User: One arginine stands out on this target, a HEAT repeat domain-containing protein from a bacterium, because both chains of an antibody Fv reach it in the starting model. Here are the sequences, each chain numbered sequentially from its first residue.
Target: MNPELKNLIDSFDSLDPKGQIRLLRALEELDAIEAYDQVRHWFLKTKDEKVKDEALKTLKSFDRKLQKVERQEARYSAKIARPIDNIDPFKSPYGSGRMQ
Starting antibody: VH: EVQLVESGPALVKPTQTLTLTCSFSGFSLSTDGIFVSWIRQPPGKALEWLALIGLIDGADYITYSSSLKTRLTISKDTSKSQVVLTMTNMDPVDTATYYCARTRESPNYQDDAIDLWGRGTLVTVSS VL: QPVLTQPPSASGTPGQRVTISCSGSSSIILVNSVSWYQQVPGTAPKLLIYGNNKRPSGVPDRFSGSKSATSASLAISGLQSEDEADYYCAAQDNGNPYAWVFGGGTKLTVL

The two are predicted to dock like this:
């Protein structure tokens, strides 16, 4: 993680709500997914409604990015494993749900 | 017509307290997201923000430059459309043009600006 | 104390494009929007650009702004003699989001 970004994240609890919202928007614009757990913690702890709404928007943005990456990895894995993973859906529980 | 006008003494002796008044019209400090700031500019030098006053969520809000906080007091009289700044223990380095200005806060906090400036008043601090 | 750094001077001839830079730490420029102020000698500053790149009503479209993570830029295209002025960038402080920080100013000369 960028050291300056880490310092900004560490300052969150000392900021007033306006500064907290500005930091959350900067994390979203940077796609700073490595801050996911920290943003989730802030979402759960904050008592300010606008900060809570902004943190939720940030988490949703991170979730969309993670789902896109997971779909790309799944397509690649399915592509290279397709000849190997001819799995009978009635006999192999670990393969059948993943291919569908 | 929206405007701000600064008034106060042109000359102050070292150690004295400066009192400046900002008289404004065409807007109200009872509106959320509208603030009055004081900014100064020493001759030939950069702008320096000093203090801000207005409302946040219907309550009075005041903040000061961290480096000058112990010397500054800002207050308002909303019914007179006036803001007053006092600055204690004046020194020759405090010689500057002093501006009052309107600061607008945008709802998304991304478009805040100092959108209207007074003409300024020169304060000279000389023994 | 947060600092915004501008070149002390810039120059151009009528019709040219000139840019003025404003640099600062990520804690100021990355998190906060930048605004620009024009000060014609002997007058008060006036708002030129806000929200990094937005023009208030009455400001010609030959003035434009942009921002990256650690710097902002004011561009003036089609330079005119009336553009000779001092230009200041400003941003709010992340630690106190109602406090303002100004750059040192850039004196633009139109040759």
């Amino acid at each position: 993680m960028n050291p300056e970004l880490k310092n900004l994240i560490d300052s969150f609890d000392s900021l007033d709500p306006k500064g907290q919202i500005r930091l959350l928007r900067a994390l979203e614009e940077l796609d700073a997914i490595e801050a996911y757990d920290q943003v989730r913690h802030w979402f759960l702890k904050t008592k300010d409604e606008k900060v809570k709404d902004e943190a939720l928007k940030t988490l949703k943005s991170f979730d969309r990015k993670l789902q896109k990456v997971e779909r790309q990895e799944a397509r690649y894995s399915a592509k290279i494993a397709r000849p190997i993973d001819n799995i009978d859906p009635f006999k192999s529980p670990y393969g059948s749900g993943r291919m569908q | 017509e929206v405007q701000l006008v600064e008034s106060g003494p042109a000359l102050v002796k070292p150690t004295q307290t400066l009192t400046l008044t900002c008289s404004f019209s065409g807007f109200s400090l009872s509106t959320d997201g509208i603030f009055v700031s004081w900014i100064r500019q020493p001759p030939g030098k950069a702008l320096e923000w000093l203090a801000l006053i207005g409302l946040i969520d219907g309550a009075d809000y005041i903040t000061y430059s961290s480096s000058l906080k112990t010397r500054l007091t800002i207050s308002k009289d909303t019914s007179k459309s006036q803001v007053v700044l006092t600055m204690t223990n004046m020194d020759p380095v405090d010689t500057a043009t002093y501006y009052c200005a309107r600061t607008r806060e945008s709802p998304n906090y991304q478009d805040d600006a100092i959108d209207l400036w007074g003409r300024g008043t020169l304060v000279t601090v000389s023994s | 104390q947060p600092v915004l750094t501008q070149p002390p001077s810039a120059s151009g001839t009528p019709g040219q494009r000139v840019t003025i830079s404003c640099s600062g730490s990520s804690s100021i420029i990355l998190v906060n929007s930048v605004s620009w102020y024009q000060q014609v000698p002997g007058t008060a500053p006036k708002l030129l650009i806000y929200g990094n790149n937005k023009r208030p009503s009455g400001v010609p479209d030959r003035f434009s702004g942009s921002k990256s993570a650690t710097s902002a830029s004011l561009a003036i295209s089609g330079l005119q003699s009336e553009d000779e002025a001092d230009y200041y960038c400003a941003a709010q402080d992340n630690g106190n989001p109602y406090a303002w920080v100004f750059g040192g100013g850039t004196k633009l000369t139109v040759l």
What does the site look like, and how far can I trust what you say about it?

Expert: The arginine is target Arg22. It lies on a helical face with target Lys18 and Arg25 nearby, alongside a greasy patch that includes target Leu8, Leu15 and Leu23. The heavy chain approaches through CDR-H3, the light chain through CDR-L1 and CDR-L3. The structures and the binding outcomes all come from a prediction model; they are reasonable guesses, not laboratory measurements. The starting antibody is the first template, and a mutant replaces it only if it is predicted to bind better.

User: Start in CDR-H3. What does H: tyrosine 109 to arginine do?

Expert: This mutant is predicted to bind much more weakly, so the template stays. H:Tyr109 packs on target Lys18 and Ile21, and its backbone hydrogen-bonds to target Arg22. With arginine, the model finds no dependable placement, so there are no new contacts to read. A likely reason is charge: the replacement brings a positive group towards a lysine and an arginine.

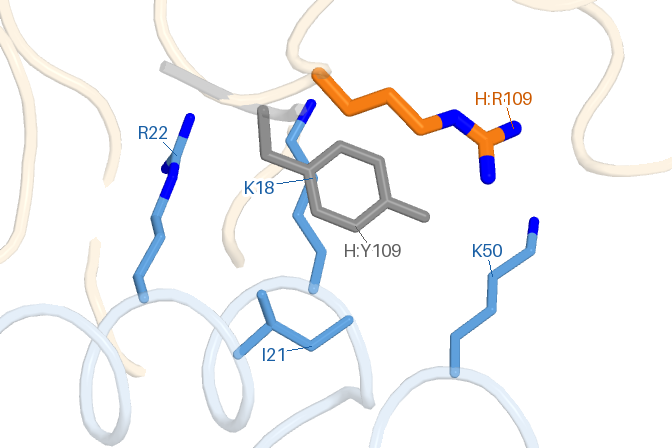
H: tyrosine 109 to arginine near target Lys18, Ile21, Arg22 and Lys50, with the old side chain gray, the new one orange and the target's residues blue. In every panel, a dashed line is a polar contact in that particular model; the description keeps to bonds found in a majority of the models.

User: And H: tyrosine 109 to lysine, made together with L: glutamine 92 to glutamate in CDR-L3?

Expert: The pair is predicted to be tolerated, with binding about the same, and the template is kept. H:Lys109 still packs on target Lys18 and keeps the backbone hydrogen bond to target Arg22, but loses target Ile21. L:Gln92 hydrogen-bonds to and packs on target Arg22; L:Glu92 instead forms salt bridges with target Lys18 and Arg22. The added negative charge may offset the added positive one, though the pair doesn't separate the two effects.

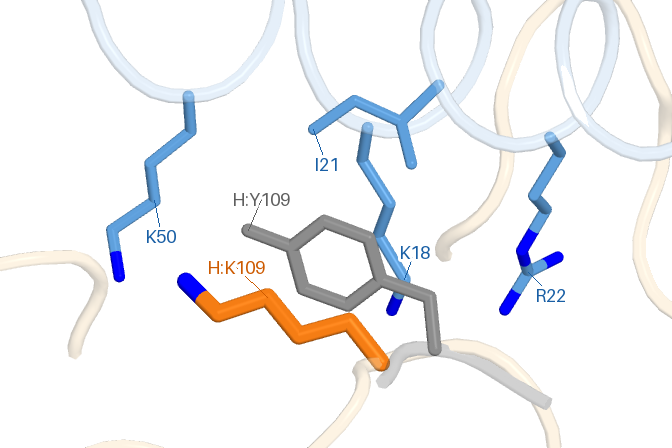
H: tyrosine 109 to lysine, with target Lys18, Ile21, Arg22 and Lys50.

User: Next, H: asparagine 108 to glycine with L: tyrosine 98 to leucine.

Expert: This double mutant is computed to be strongly unfavorable, and the template is unchanged. H:Asn108 makes only slight contact with target Arg25, while L:Tyr98 packs on target Lys18. Neither replacement has a reliable modelled position. Losing the aromatic ring beside the lysine may contribute, but the two changes can't be told apart.

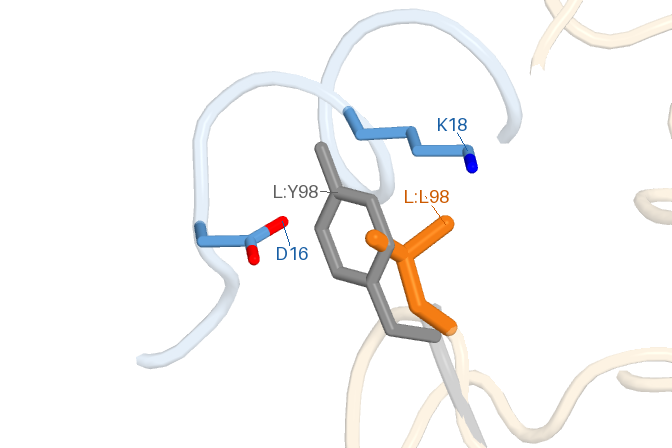
L: tyrosine 98 to leucine, laid onto the earlier design's pose, with target Asp16 and Lys18.

User: What about L: proline 97 to histidine, also in CDR-L3?

Expert: It is predicted to bind worse, so the template stands. L:Pro97 packs on target Asp16 and Lys18. The histidine mutant has no trustworthy pose, and the contacts don't explain the loss beyond showing that the proline sits at the interface.

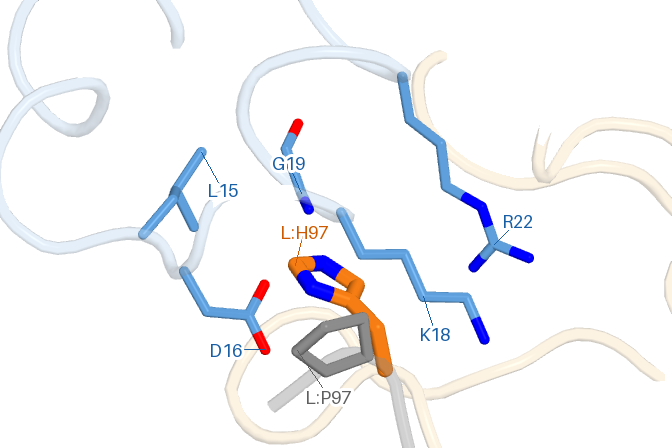
L: proline 97 to histidine, with target Leu15, Asp16, Lys18, Gly19 and Arg22.

User: In CDR-L1, try L: asparagine 32 to tryptophan.

Expert: The replacement is predicted to be damaging, and the template doesn't change. L:Asn32 hydrogen-bonds to target Arg22. Tryptophan is far bulkier and less polar, so it probably can't stand in for that small polar side chain. The model settles on no clear position for it.

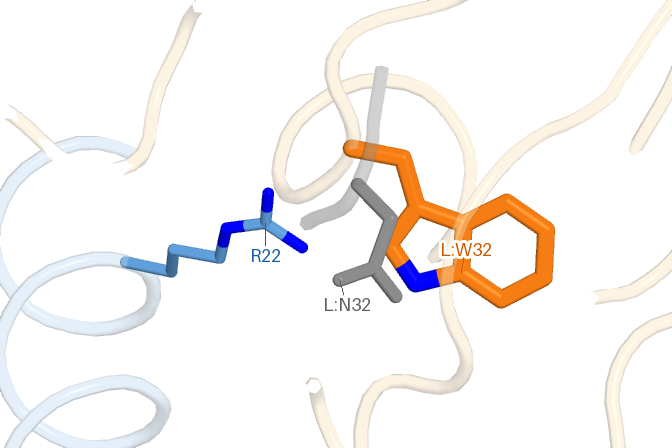
L: asparagine 32 to tryptophan, with target Arg22.

User: Back to CDR-H3: H: proline 107 to leucine and H: asparagine 108 to aspartate together?

Expert: This pair is predicted to be advantageous, and both replacements are carried forward in a new template. H:Asp108 forms a salt bridge with target Arg25, where asparagine makes only slight contact. Residue H:107 has no steady target contact before or after. The opposite charges offer a plausible reason for the gain, but leucine 107 arrives at the same time, so the credit stays unassigned. Elsewhere, L:Asn94 gives up its packing on target Leu15.

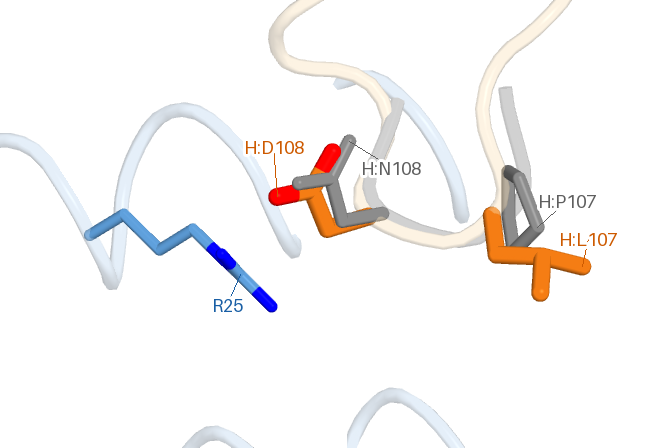
H: proline 107 to leucine and H: asparagine 108 to aspartate, with target Arg25.

User: On that template, what does H: glutamine 110 to leucine do?

Expert: The mutant is predicted to bind more weakly, and the template is retained. H:Gln110 packs on target Arg25; H:Leu110 packs on both Arg22 and Arg25, and H:Tyr109 gains packing on target Lys50. More contact doesn't help here, perhaps because a nonpolar side chain is a poor partner for two charged arginines.

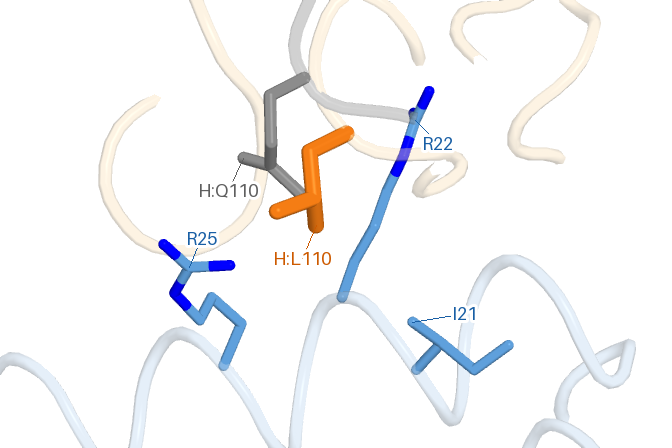
H: glutamine 110 to leucine, with target Ile21, Arg22 and Arg25.

User: Now L: glutamine 92 to asparagine plus L: asparagine 94 to phenylalanine.

Expert: Together they are computed to be unfavorable, so neither is kept. L:Asn92 preserves the hydrogen bond to, and packing on, target Arg22. L:Asn94 packs on target Leu8, and L:Phe94 widens that to Leu8, Ser11 and Leu15. The contacts look as good or better, so they don't explain the result, nor does the pair show which change is at fault.

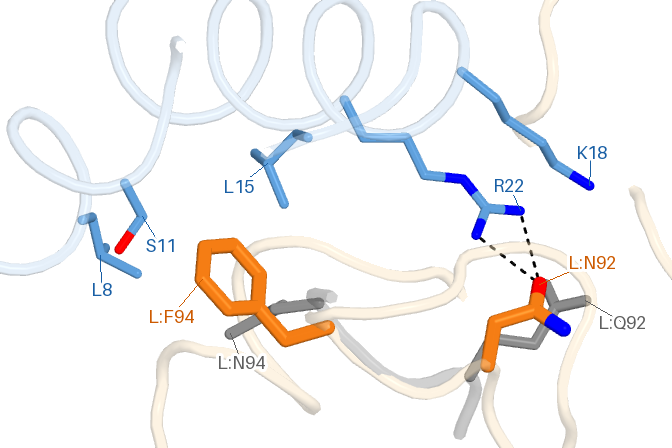
L: glutamine 92 to asparagine and L: asparagine 94 to phenylalanine, with target Leu8, Ser11, Leu15, Lys18 and Arg22.

User: One position along, L: glycine 95 to phenylalanine?

Expert: This one is predicted to bind far better, and phenylalanine 95 joins the template. L:Gly95 has no side chain to offer and only grazes target Leu15. L:Phe95 packs on target Leu8, Ser11 and Leu15. It is a single replacement, so the predicted gain belongs to it, most likely because a large nonpolar ring covers greasy leucine surface.

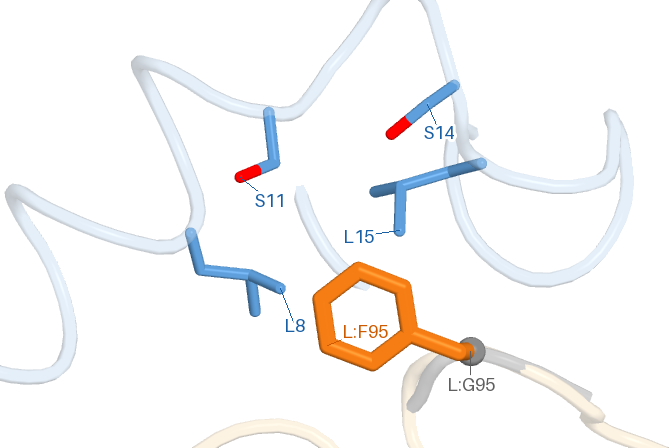
L: glycine 95 to phenylalanine, with target Leu8, Ser11, Ser14 and Leu15.

User: With that in place, L: asparagine 32 to arginine and L: proline 97 to isoleucine?

Expert: The double mutant is predicted to bind much worse, and the template holds. L:Asn32 hydrogen-bonds to target Arg22; L:Pro97 packs on target Asp16 and Lys18, and its backbone hydrogen-bonds to Arg22. Neither new side chain is placed with confidence. Bringing an arginine up to target Arg22 probably causes repulsion, but the share of each change is unknown.

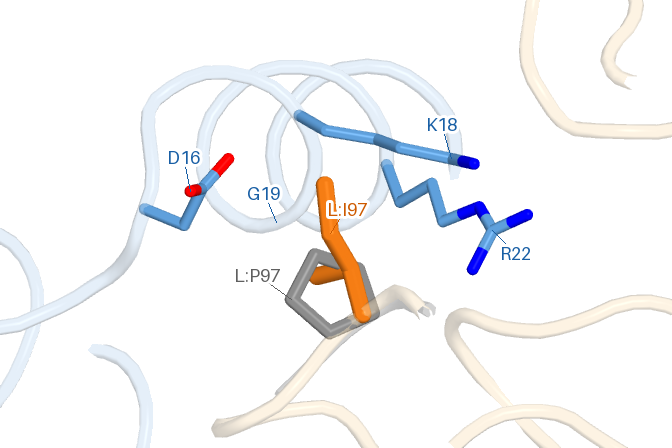
L: proline 97 to isoleucine, laid onto the earlier design's pose, with target Asp16, Lys18, Gly19 and Arg22.

User: How about L: serine 27 to tyrosine with L: valine 31 to glutamine, both in CDR-L1?

Expert: They are predicted to be severely damaging as a pair, and the template stays. L:Ser27 packs on target Glu4, with a backbone hydrogen bond to it and a side-chain hydrogen bond to the backbone of target Leu5. L:Tyr27 loses both hydrogen bonds, though it packs on target Asn2, Glu4, Leu5 and Leu8. L:Val31 packs on target Leu8, Arg22 and Leu23; L:Gln31 touches Leu23 and Ala26 instead. Lost hydrogen bonds and a polar side chain among nonpolar residues could both matter, but they aren't separated.

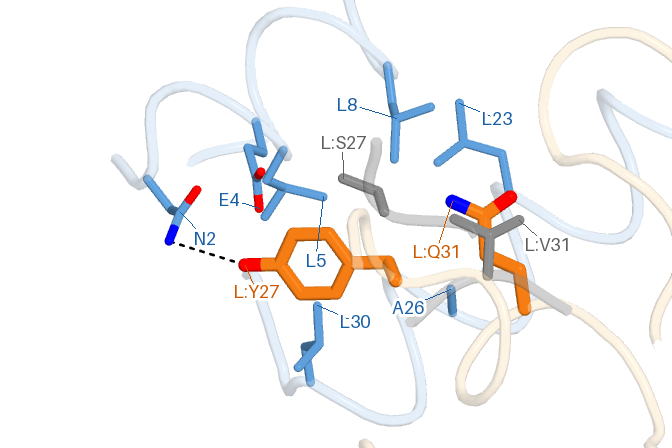
L: serine 27 to tyrosine and L: valine 31 to glutamine, with target Asn2, Glu4, Leu5, Leu8, Leu23, Ala26 and Leu30.

User: In the heavy chain, what does H: glutamate 105 to tyrosine do?

Expert: Binding is predicted to be far weaker, so the template is unchanged. H:Glu105 packs on target Lys18 and forms a salt bridge with it. H:Tyr105 keeps the packing but has no negative charge to pair with the lysine, which is the likely cost. H:Tyr109 also stops packing on target Arg22.

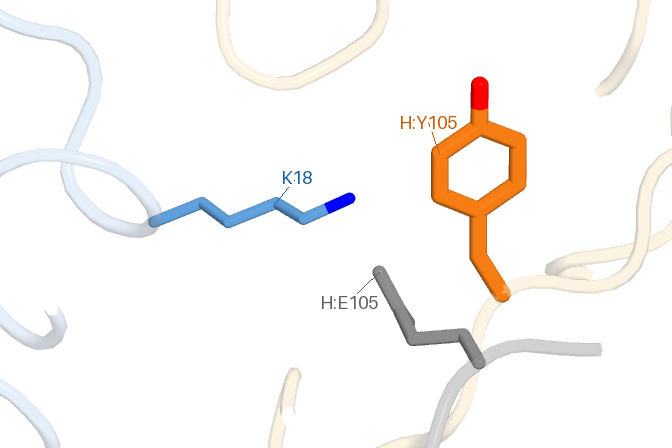
H: glutamate 105 to tyrosine, with target Lys18.

User: And L: leucine 30 to glycine?

Expert: The mutant is predicted to bind worse, and the template is kept. L:Leu30 packs on target Leu5 and Leu30; L:Gly30 merely grazes target Ala26. Nearby residues pick up some contacts, including a hydrogen bond from L:Ser26 to target Asn2, but they don't make up the difference. The loss of a nonpolar side chain facing two leucines is the probable cause.

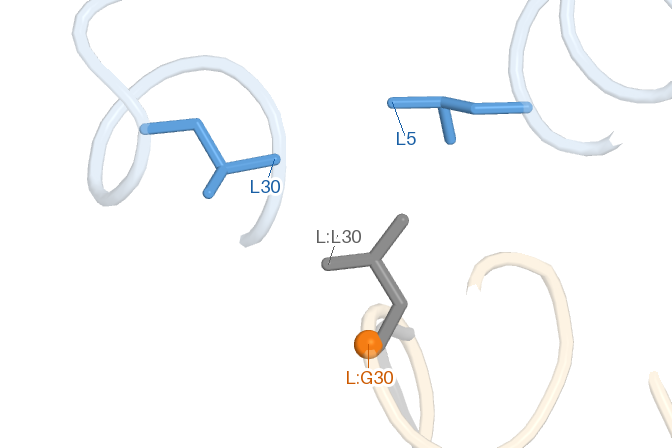
L: leucine 30 to glycine, with target Leu5 and Leu30.

User: Would L: serine 26 to threonine change anything?

Expert: Hardly: it is predicted to be tolerated, with no real change in binding, and the template remains. Both residues make a backbone hydrogen bond to target Glu4, which fits the neutral result.

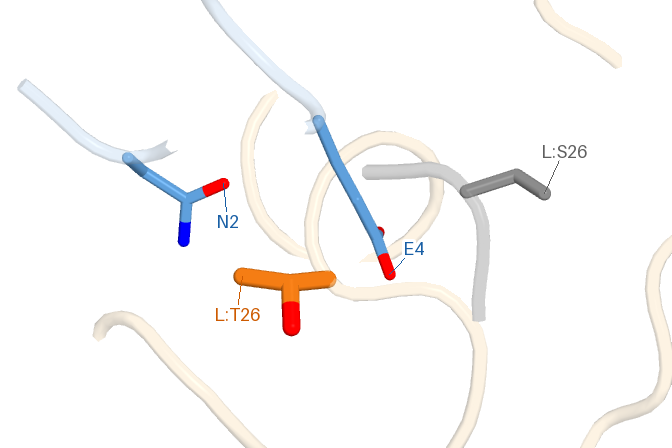
L: serine 26 to threonine, the old binder laid onto the new pose, with target Asn2 and Glu4.

User: H: aspartate 112 to asparagine is a small change in size. What happens?

Expert: It is computed to be highly unfavorable, and the template stands. H:Asp112 forms salt bridges with target Lys18 and Arg22. Asparagine is similar in size but uncharged, so the loss of those charge pairs is the likely reason. The mutant's own pose is too uncertain to read.

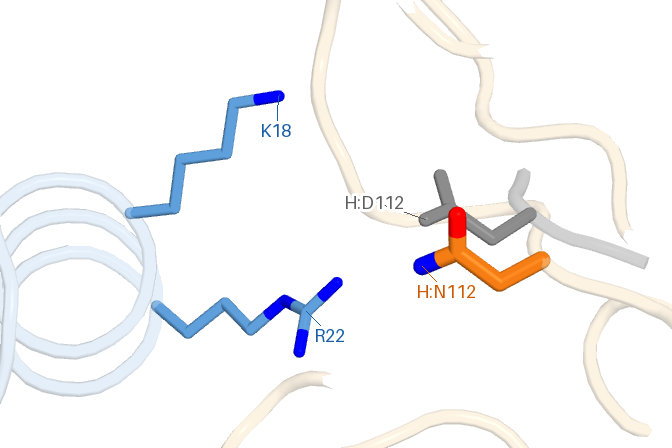
H: aspartate 112 to asparagine, with target Lys18 and Arg22.

User: Then L: leucine 30 to asparagine with L: asparagine 94 to leucine?

Expert: The pair is predicted to bind much more weakly, and neither enters the template. L:Asn30 makes only faint contact with target Ala26 and Leu30, whereas L:Leu94 extends its packing from target Leu8 to Leu15 and Gly19. Losing the nonpolar side chain at L:30 may be part of the cost, as with glycine there, but the effect of leucine 94 can't be isolated.

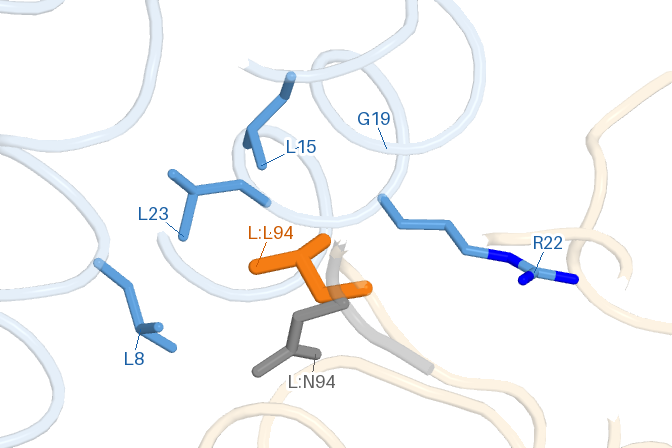
L: asparagine 94 to leucine, with target Leu8, Leu15, Gly19, Arg22 and Leu23.

User: What about L: serine 26 to glycine and L: valine 31 to asparagine?

Expert: This combination is predicted to be damaging, so the template doesn't move. L:Gly26 loses the backbone hydrogen bond to target Glu4. L:Asn31 only brushes target Leu5, Leu8, Arg22, Leu23 and Ala26, where valine packs firmly on Leu8, Arg22 and Leu23. A polar side chain probably suits that nonpolar surface poorly, though either change could carry the loss.

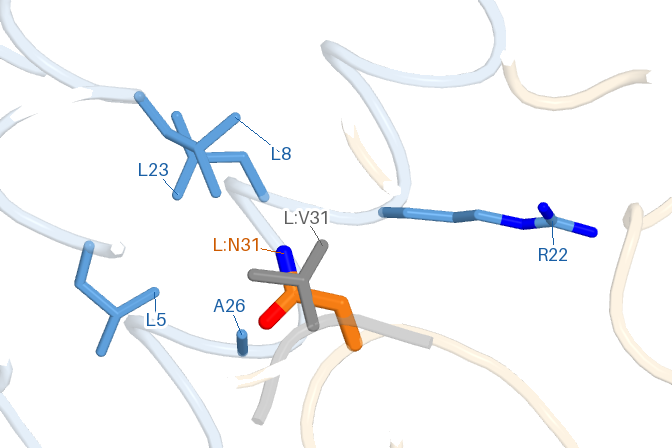
L: valine 31 to asparagine, with target Leu5, Leu8, Arg22, Leu23 and Ala26.

User: And L: valine 31 to isoleucine?

Expert: Binding is predicted to be about the same, and the template is retained. L:Ile31 keeps valine's contacts and adds target Ala26, while L:Leu30 loses its packing on target Leu30 and L:Pro97 its backbone hydrogen bond to Arg22. Both side chains are nonpolar, which fits the similar result.

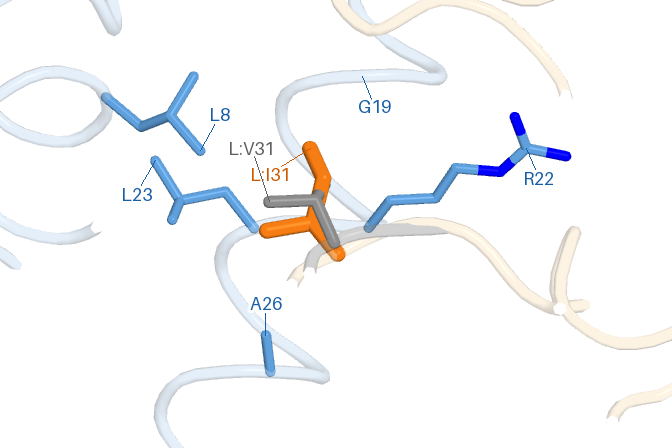
L: valine 31 to isoleucine, the old binder laid onto the new pose, with target Leu8, Gly19, Arg22, Leu23 and Ala26.

User: So which design comes out best?

Expert: The best is the current template: the starting antibody with H:Leu107, H:Asp108 and L:Phe95. It is predicted to bind far better than the start, though whether it really binds is unknown.
Best design: VH: EVQLVESGPALVKPTQTLTLTCSFSGFSLSTDGIFVSWIRQPPGKALEWLALIGLIDGADYITYSSSLKTRLTISKDTSKSQVVLTMTNMDPVDTATYYCARTRESLDYQDDAIDLWGRGTLVTVSS VL: QPVLTQPPSASGTPGQRVTISCSGSSSIILVNSVSWYQQVPGTAPKLLIYGNNKRPSGVPDRFSGSKSATSASLAISGLQSEDEADYYCAAQDNFNPYAWVFGGGTKLTVL

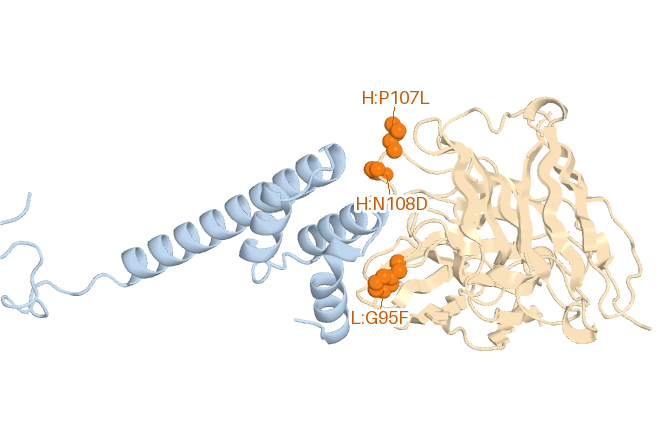
The whole final complex, with the target pale blue, the binder pale orange and the side chains that differ from the start shown as orange spheres.

User: What does this target want from a binder?

Expert: The predictions favor negative charge in CDR-H3 facing the target's basic residues. H:Glu105 pairs with target Lys18, and H:Asp112 with Lys18 and Arg22; replacing either with an uncharged residue is predicted to be very costly. H:Asp108 pairs with Arg25, but its benefit is seen only alongside H:Leu107. Between them, tyrosine at H:109 and glutamine at H:110 are favored over the arginine and leucine tried there. Lysine at H:109 is tolerated only in company with L:Glu92.

The light chain's job is largely to cover the leucines. A large aromatic side chain at L:95 has the clearest support, against target Leu8 and Leu15. L:30 favors leucine, and L:31 accepts valine or isoleucine, while polar residues at either appear only in losing pairs. L:Asn32, beside Arg22, and L:Pro97 are best left alone; every replacement tried there loses, alone or in a pair. At L:26, serine and threonine serve equally well.

What to avoid is extra positive charge near Lys18 and Arg22, unless an acid may balance it, and polar side chains against the leucines. Nor is added contact enough: leucine at H:110 touches more of the target, yet is predicted to bind worse.